# Designing a minibinder against the acidic strand of an Amphi-Trp domain protein

A lone glycine interrupts a glutamate-rich strand in the target, a bacterial Amphi-Trp domain-containing protein. It is a spot with no side chain in a stretch crowded with negative charge.

Target sequence: MTPERWETIKQSVKKQFKVEEEGAEDLLVETGEGSVKQGEAEFVIFESPLGRLKLQLQKKPKLEEKKFHYSHQQGKGARVEYKFSEDEIVLTFKAYKWDDAQDEWKEMDADKFSNF

Starting minibinder, 65 residues: SEEEERLVREFLPIFMEYLRENGGFLRESEVIALFQRNGLSYQMAFIILRPLRRALRKMRAAAAQ

The two are predicted to dock like this:
Amino acid sequence: MTPERWETIKQSVKKQFKVEEEGAEDLLVETGEGSVKQGEAEFVIFESPLGRLKLQLQKKPKLEEKKFHYSHQQGKGARVEYKFSEDEIVLTFKAYKWDDAQDEWKEMDADKFSNF
Amino acid sequence: SEEEERLVREFLPIFMEYLRENGGFLRESEVIALFQRNGLSYQMAFIILRPLRRALRKMRAAAAQ
Repeated sequence: MTPERWETIKQSVKKQFKVEEEGAEDLLVETGEGSVKQGEAEFVIFESPLGRLKLQLQKKPKLEEKKFHYSHQQGKGARVEYKFSEDEIVLTFKAYKWDDAQDEWKEMDADKFSNF
Repeated sequence: SEEEERLVREFLPIFMEYLRENGGFLRESEVIALFQRNGLSYQMAFIILRPLRRALRKMRAAAAQ
């Protein structure tokens, strides 16, 4: 998924359906110490024959892999450092359908919307 | 609560003006900051946003009639 493809999907939705909301929201992840902002997402909410749907583009910083540093000093082992990407963003496309019975968004297969 | 309902009514015009100026695009972080500049704590700004979004949806549904 690219930003350009996302814009194309949003315009297709606006052309075909009644859009209820369009915006951006923070992505929060639950931790042992409370909610932490993991990233941001753009979204569009609309009515369709399948029900009330939400399409979302999640934008999260990439967690870099563990880095191993070998010492050039003889007899020293590798050091392990953890590093988060400061510049690289991972884009994830999600789709949800509103579940009236449970009063919540339920994730659905986003591939149904990949060719909008 | 009664306080939350009162704040929702008080902040509805501010919320609607934001949306009008922003072309109908709702950025949560900007709205929360706007509410904080208007005297709300972060927590209260976050709490009233959901009922404000619900009111918006109802108003848009009525306008489509």

Every structure and outcome here comes from a computational model, and none has been tested experimentally.

At the start, binder L26 and E28 make backbone hydrogen bonds with target E22 and A24, on either side of that glycine, G23. The binder's third helix presents arginines to target E20 and E21. Each trial makes one or more swaps in the incumbent, the best design so far, and is compared with it. Swaps always name binder positions.

## The binder loop and its neighbours

Trial 1, F25L+R27K, scores far below the starting design. Binder F25 lay across target E22, G23 and A24, while R27 formed a salt bridge with target E40. The model cannot place the variant with confidence. Leucine gives up the flat ring and lysine offers fewer hydrogen-bond donors than arginine, so either could be responsible.

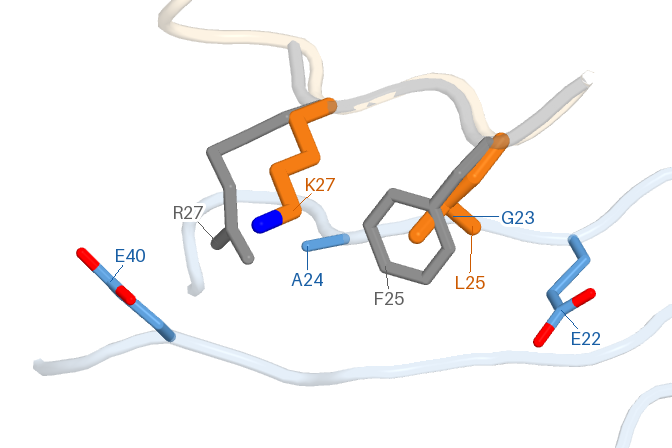
F25L+R27K laid onto the earlier pose, with old side chains gray, new ones orange, and target E22, G23, A24 and E40 blue. Throughout, dashed lines are the polar contacts of just the one model drawn; a bond that most other predictions lack is treated as absent in the text.

Trial 2, F25Y+F46Y, is a predicted gain. Binder Y25 keeps the ring's contacts and adds a hydrogen bond to the backbone of target G23. In helix 3, F46 had no consistent partner, whereas Y46 hydrogen-bonds to target D26 and rests against target L28. Binder E28 also picks up a bond to the D26 backbone. Both hydroxyls plausibly help, though their shares can't be separated. This design becomes the incumbent.

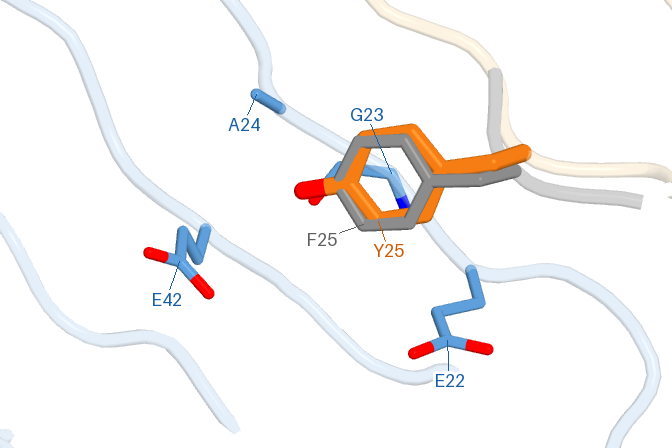
F25Y beside target E22, G23, A24 and E42.

Trial 3, Y25R+Y46T, is predicted to bind much worse. Both tyrosines go, and no reliable pose emerges. Arginine might seem a natural match for an acidic strand, but it may cover target G23 less well than a ring, and threonine is probably too short to reach target D26.

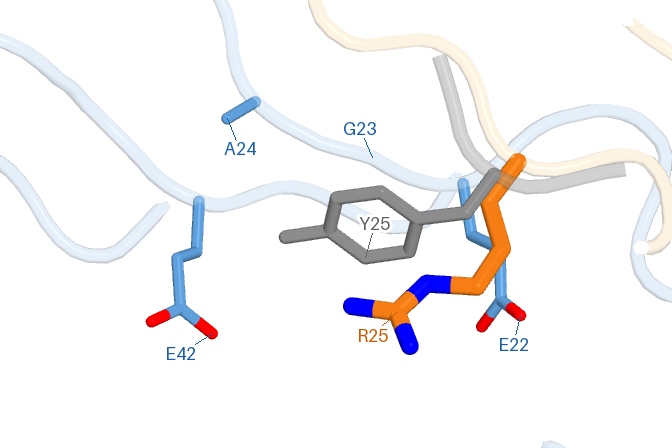
Y25R with target E22, G23, A24 and E42.

With Y25E+R27F, trial 4 is a large predicted loss. The swaps replace the ring over target G23 with an acid and remove the charge that paired with target E40. The binder's placement becomes uncertain, and repulsion from the acidic strand is one likely contributor.

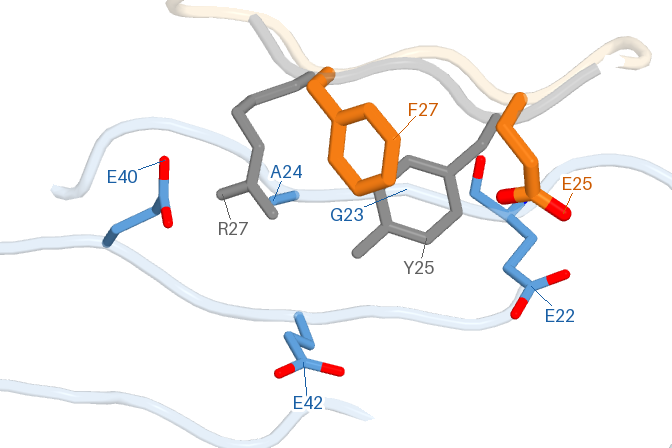
Y25E+R27F laid onto the earlier pose near target E22, G23, A24 and E40.

## The start of helix 2

S29R, in trial 5, is predicted to diminish binding sharply. Binder S29 only grazes target D26, K37 and E40, yet arginine here leaves the model without a dependable complex. Crowding or repulsion from K37 could be the cause. A position with little contact is not necessarily spare room.

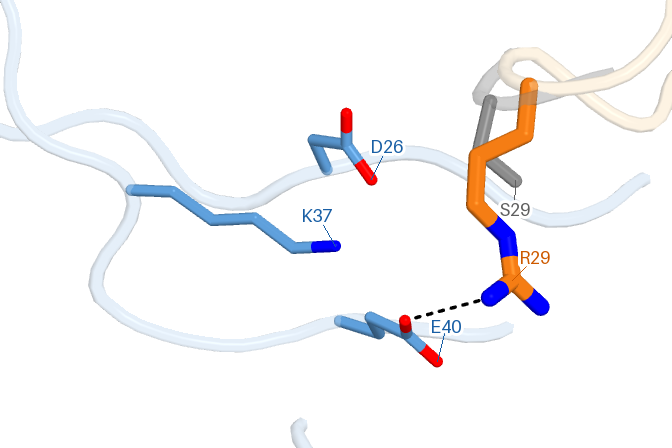
S29R near target D26, K37 and E40.

Trial 6, E28D+S29N, also scores far below the incumbent. Binder E28 pairs its backbone with target A24, lies against target E25 and bonds to the backbone of target D26. The variant has no well-defined pose. Shorter aspartate may miss that last bond, or asparagine may be too bulky a replacement for serine.

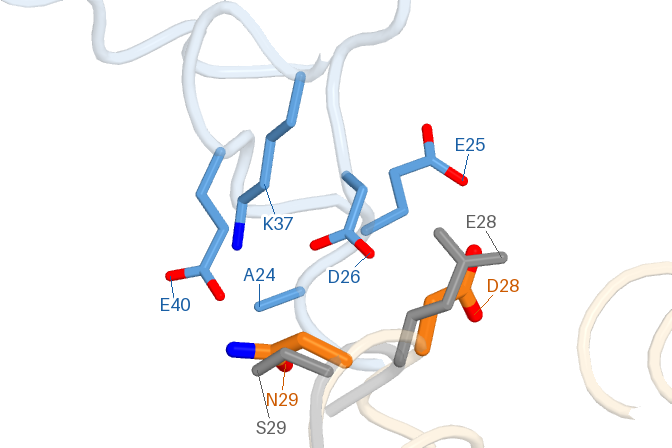
E28D+S29N laid onto the earlier pose by target A24, E25, D26, K37 and E40.

## Backbone pairing and the helix 3 face

Trial 7, L26I, gives a poorer predicted binder. Isoleucine keeps both of leucine's backbone hydrogen bonds, to target E22 and A24, so the contacts don't explain the drop.

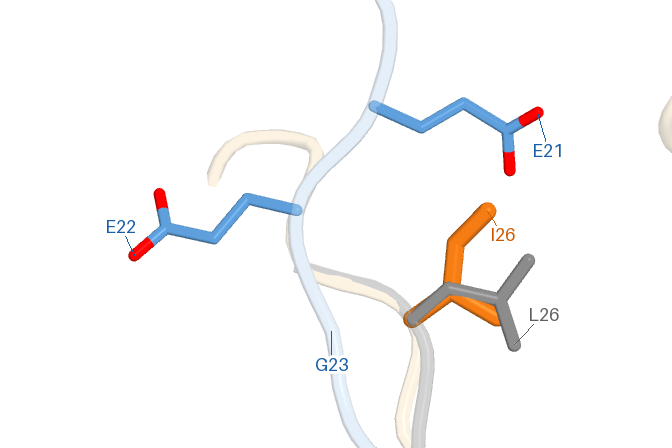
L26I alongside target E21, E22 and G23.

L26V, in trial 8, is predicted to bind better. The same backbone bonds persist, and binder R53 and R57 now settle against target E21, although R53 also nears the like charge of target K54. Valine's branched shape suits a strand, but so does isoleucine's, so that alone is no explanation. Its smaller size may let helix 3 sit closer. V26 joins the incumbent.

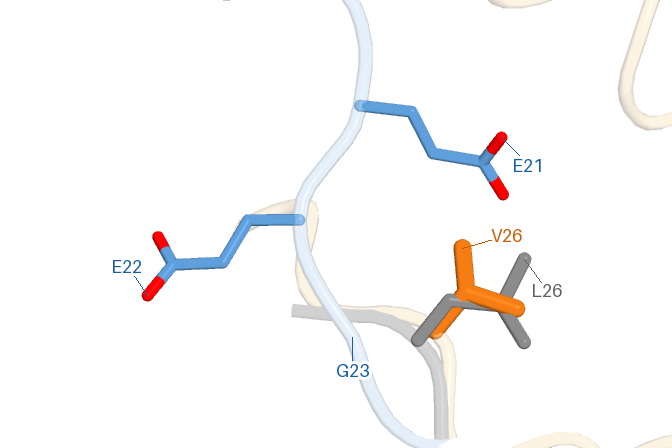
L26V alongside target E21, E22 and G23.

Trial 9, V26A+Y46L, brings a steep predicted loss. Alanine retains the backbone pairing, but leucine loses the tyrosine's contacts with target D26 and L28. The binder shifts, breaking Y25's bond to target G23 and R53's salt bridge with target E25. Alanine may be too small, but the missing tyrosine could equally account for the result.

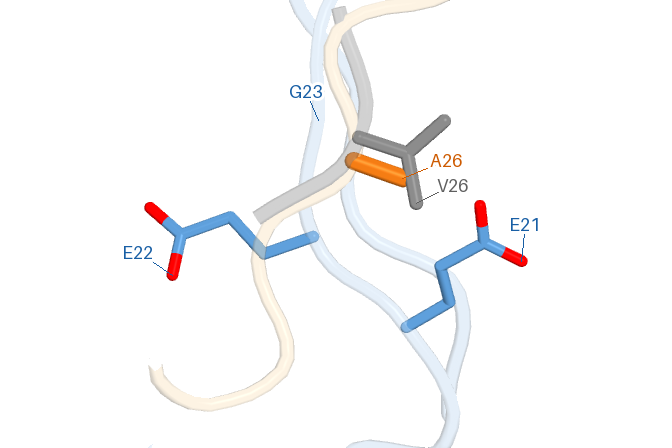
V26A next to target E21, E22 and G23.

R57W makes trial 10 a much poorer predicted binder. Binder R57 lay against target E20, E21 and I45 and formed a salt bridge with E21. Tryptophan hydrogen-bonds to E21 and touches target I45, W98 and W105, which looks attractive. However, the pose moves, and the loop loses its links from Y25 to target G23 and from R27 to target E40. The new aromatic contacts apparently don't repay those losses and the missing charge.

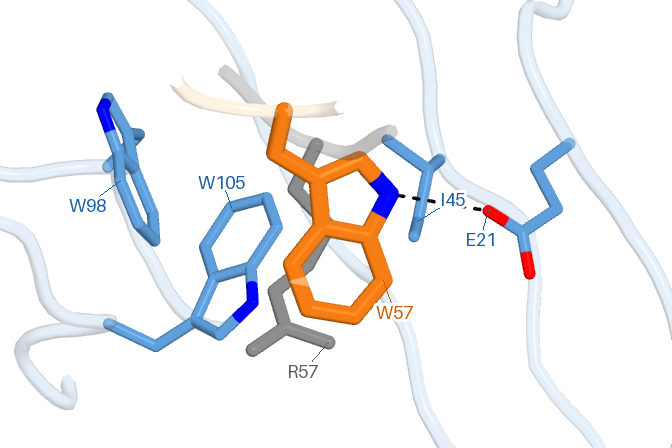
R57W among target E21, I45, W98 and W105, with the old binder laid onto the new pose.

Trial 11, R27D+Y46R, scores far below the incumbent. The model finds no convincing arrangement for the pair of proteins. Aspartate would put a negative charge where binder R27 met target E40, and arginine removes the ring that rested against target L28. Either could do the damage.

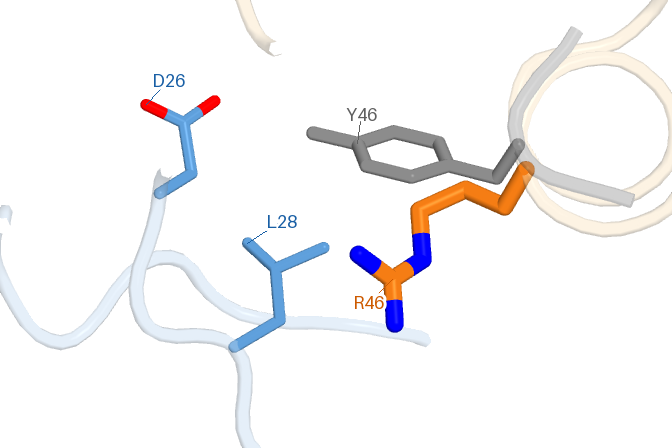
Y46R near target D26 and L28.

## The tip of helix 3

Trial 12, A64N, is predicted to boost binding greatly. Binder A64 simply touched target K18. Asparagine keeps that contact, while the residue gains a hydrogen bond from its own backbone to K18 and another from its side chain to the backbone of target V19. These probably secure the helix tip, where the chain could otherwise fray. N64 is carried forward.

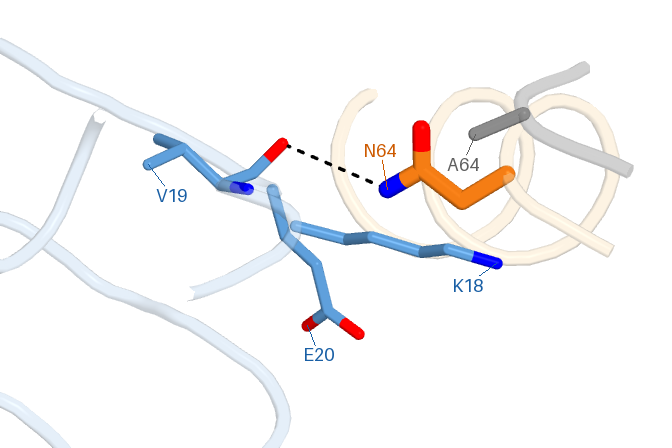
A64N beside target K18, V19 and E20.

## Along the strand, from loop to helix

Y25F+E28M, in trial 13, is predicted to bind far worse. Phenylalanine still covers target G23 but cannot hydrogen-bond to it. Methionine keeps the backbone pairing with target A24 and reaches target F43, yet loses the bond to the backbone of target D26. As the binder shifts, its Y46 also lets go of D26. Removing an acid from an acidic neighbourhood sounds sensible, but here it coincides with a broken polar network.

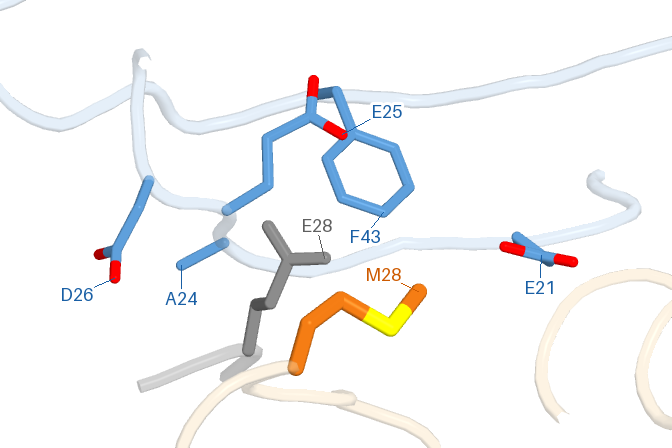
E28M with target E21, A24, E25, D26 and F43.

Trial 14, R53E+L56F, is a heavy predicted loss. Binder R53 formed salt bridges with target E21 and E25, and L56 leaned on E21. The variant cannot be positioned reliably. Reversing the charge beside those glutamates is the obvious suspect, though the bulkier phenylalanine may contribute.

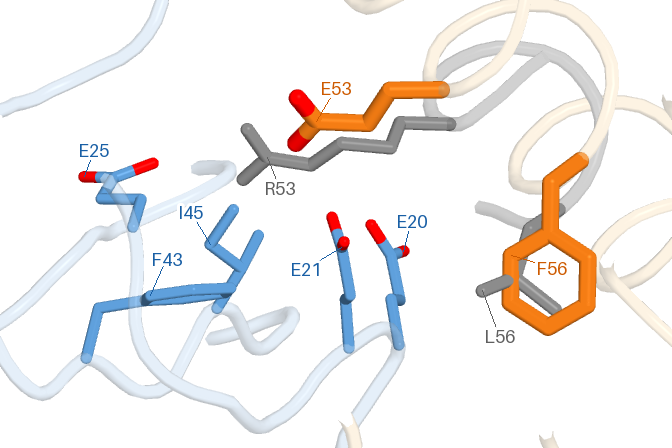
R53E+L56F laid onto the earlier pose near target E20, E21, E25, F43 and I45.

In trial 15, Y46R+R57T scores far below the incumbent. Binder R46 does form a salt bridge with target D26, but gives up the contact with target L28. Threonine touches only target E20, leaving E21 and I45 behind. The pose moves, and binder R54 loses its salt bridge with target D103. The new charge pair seems not to make up for these losses.

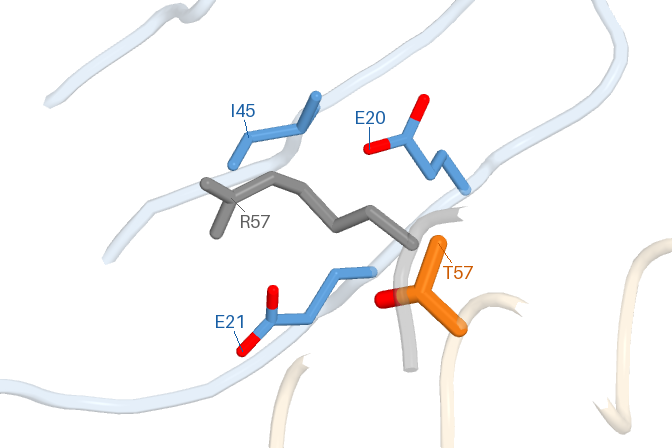
R57T by target E20, E21 and I45.

N64Q, in trial 16, is predicted to diminish binding markedly. Glutamine still touches target K18, but the hydrogen bonds to K18 and V19 disappear. It carries the same amide as asparagine on a chain one carbon longer, which suggests that exact reach matters here.

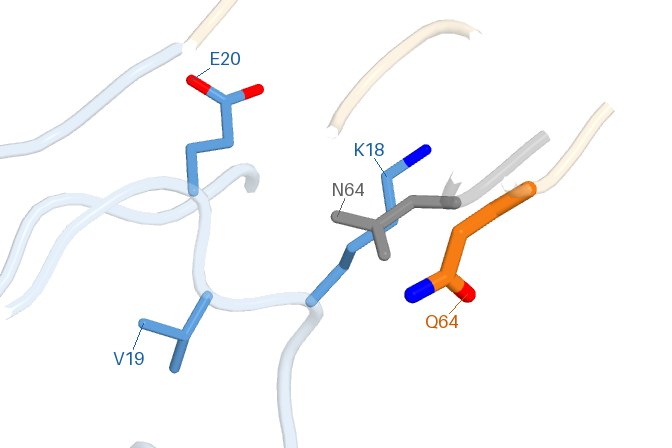
N64Q beside target K18, V19 and E20.

Trial 17, R57Q+R60K, yields a far poorer predicted binder. Binder R57 paired with target E21, while R60 lay along target E20 and bonded to its backbone. The model no longer settles on a trustworthy pose. Glutamine drops a charge and lysine may not reproduce arginine's bonding geometry, but neither is tested alone.

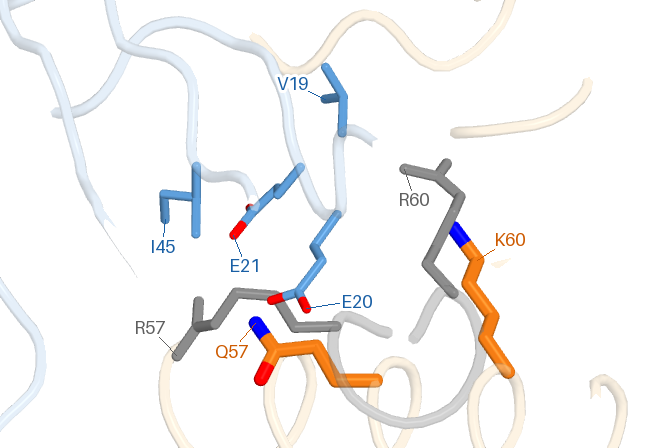
R57Q+R60K laid onto the earlier pose near target V19, E20, E21 and I45.

Y25L, in trial 18, is predicted to bind much worse. Leucine touches target E22 but neither covers target G23 nor bonds to it. Binder R27 also loses target A24 and E40. This single swap shows that tyrosine matters to the prediction, perhaps because its ring fits the space over the glycine and steadies the loop.

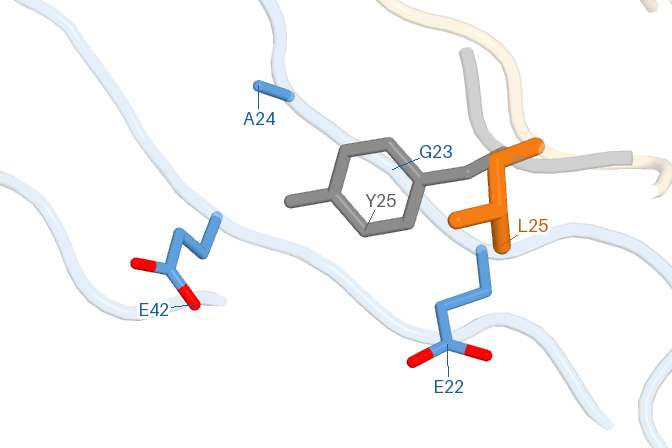
Y25L with target E22, G23, A24 and E42.

Trial 19, R27M+E28F, is a large predicted loss. Methionine only brushes target A24 and cannot form a salt bridge with target E40. Phenylalanine keeps the backbone pairing and meets target F43, but abandons target E25 and D26. The binder shifts, and both of its tyrosines lose their hydrogen bonds. As in trial 13, reaching F43 accompanies a loosened hold on D26.

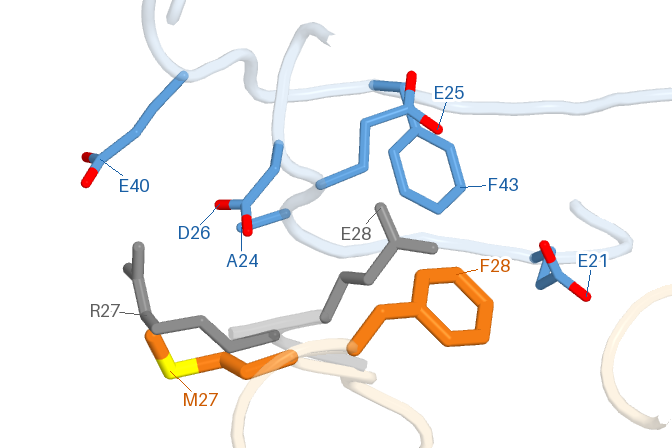
R27M+E28F with target E21, A24, E25, D26, E40 and F43.

## What this target wants

The best design is the one from trial 12, carrying F25Y+L26V+F46Y+A64N. It scores far above the start, and its interface is modelled with confidence.

Final sequence: SEEEERLVREFLPIFMEYLRENGGYVRESEVIALFQRNGLSYQMAYIILRPLRRALRKMRAAANQ

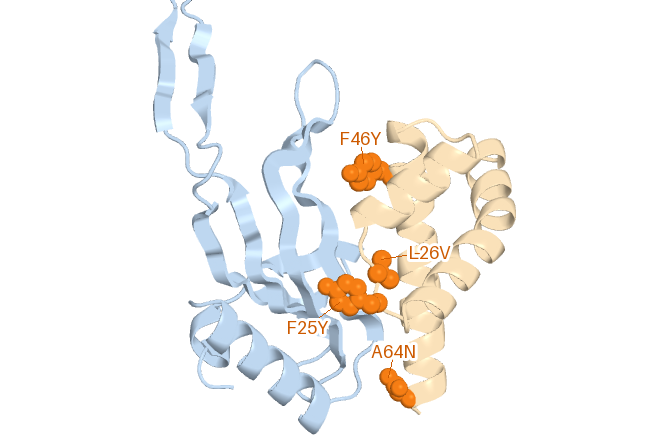
The whole final complex, with the target pale blue, the binder pale orange and side chains that differ from the start as orange spheres.

The predictions favor a binder that pairs its backbone with target E22 and A24 and anchors itself along the rest of the strand. In the binder loop, that means tyrosine at 25 to cover and bond to target G23, compact valine at 26, and arginine at 27 for target E40. Glutamate at 28 and tyrosine at 46 hold target D26, and small serine is the best residue tried at 29.

On helix 3, the predictions favor arginines at 53, 57 and 60, facing target E20, E21 and E25, and asparagine at 64 for target K18 and V19. The evidence is clearest at binder positions 25, 26, 29, 57 and 64, which were changed singly. The others rest on paired swaps and modelled contacts.

Avoid adding acids opposite the target's glutamates, assuming that an extra arginine will help, or trading polar anchors for hydrophobic contact with target F43 or W98. Check even conservative swaps, since a single carbon separates asparagine from glutamine and valine from isoleucine, and both differences matter to predicted binding.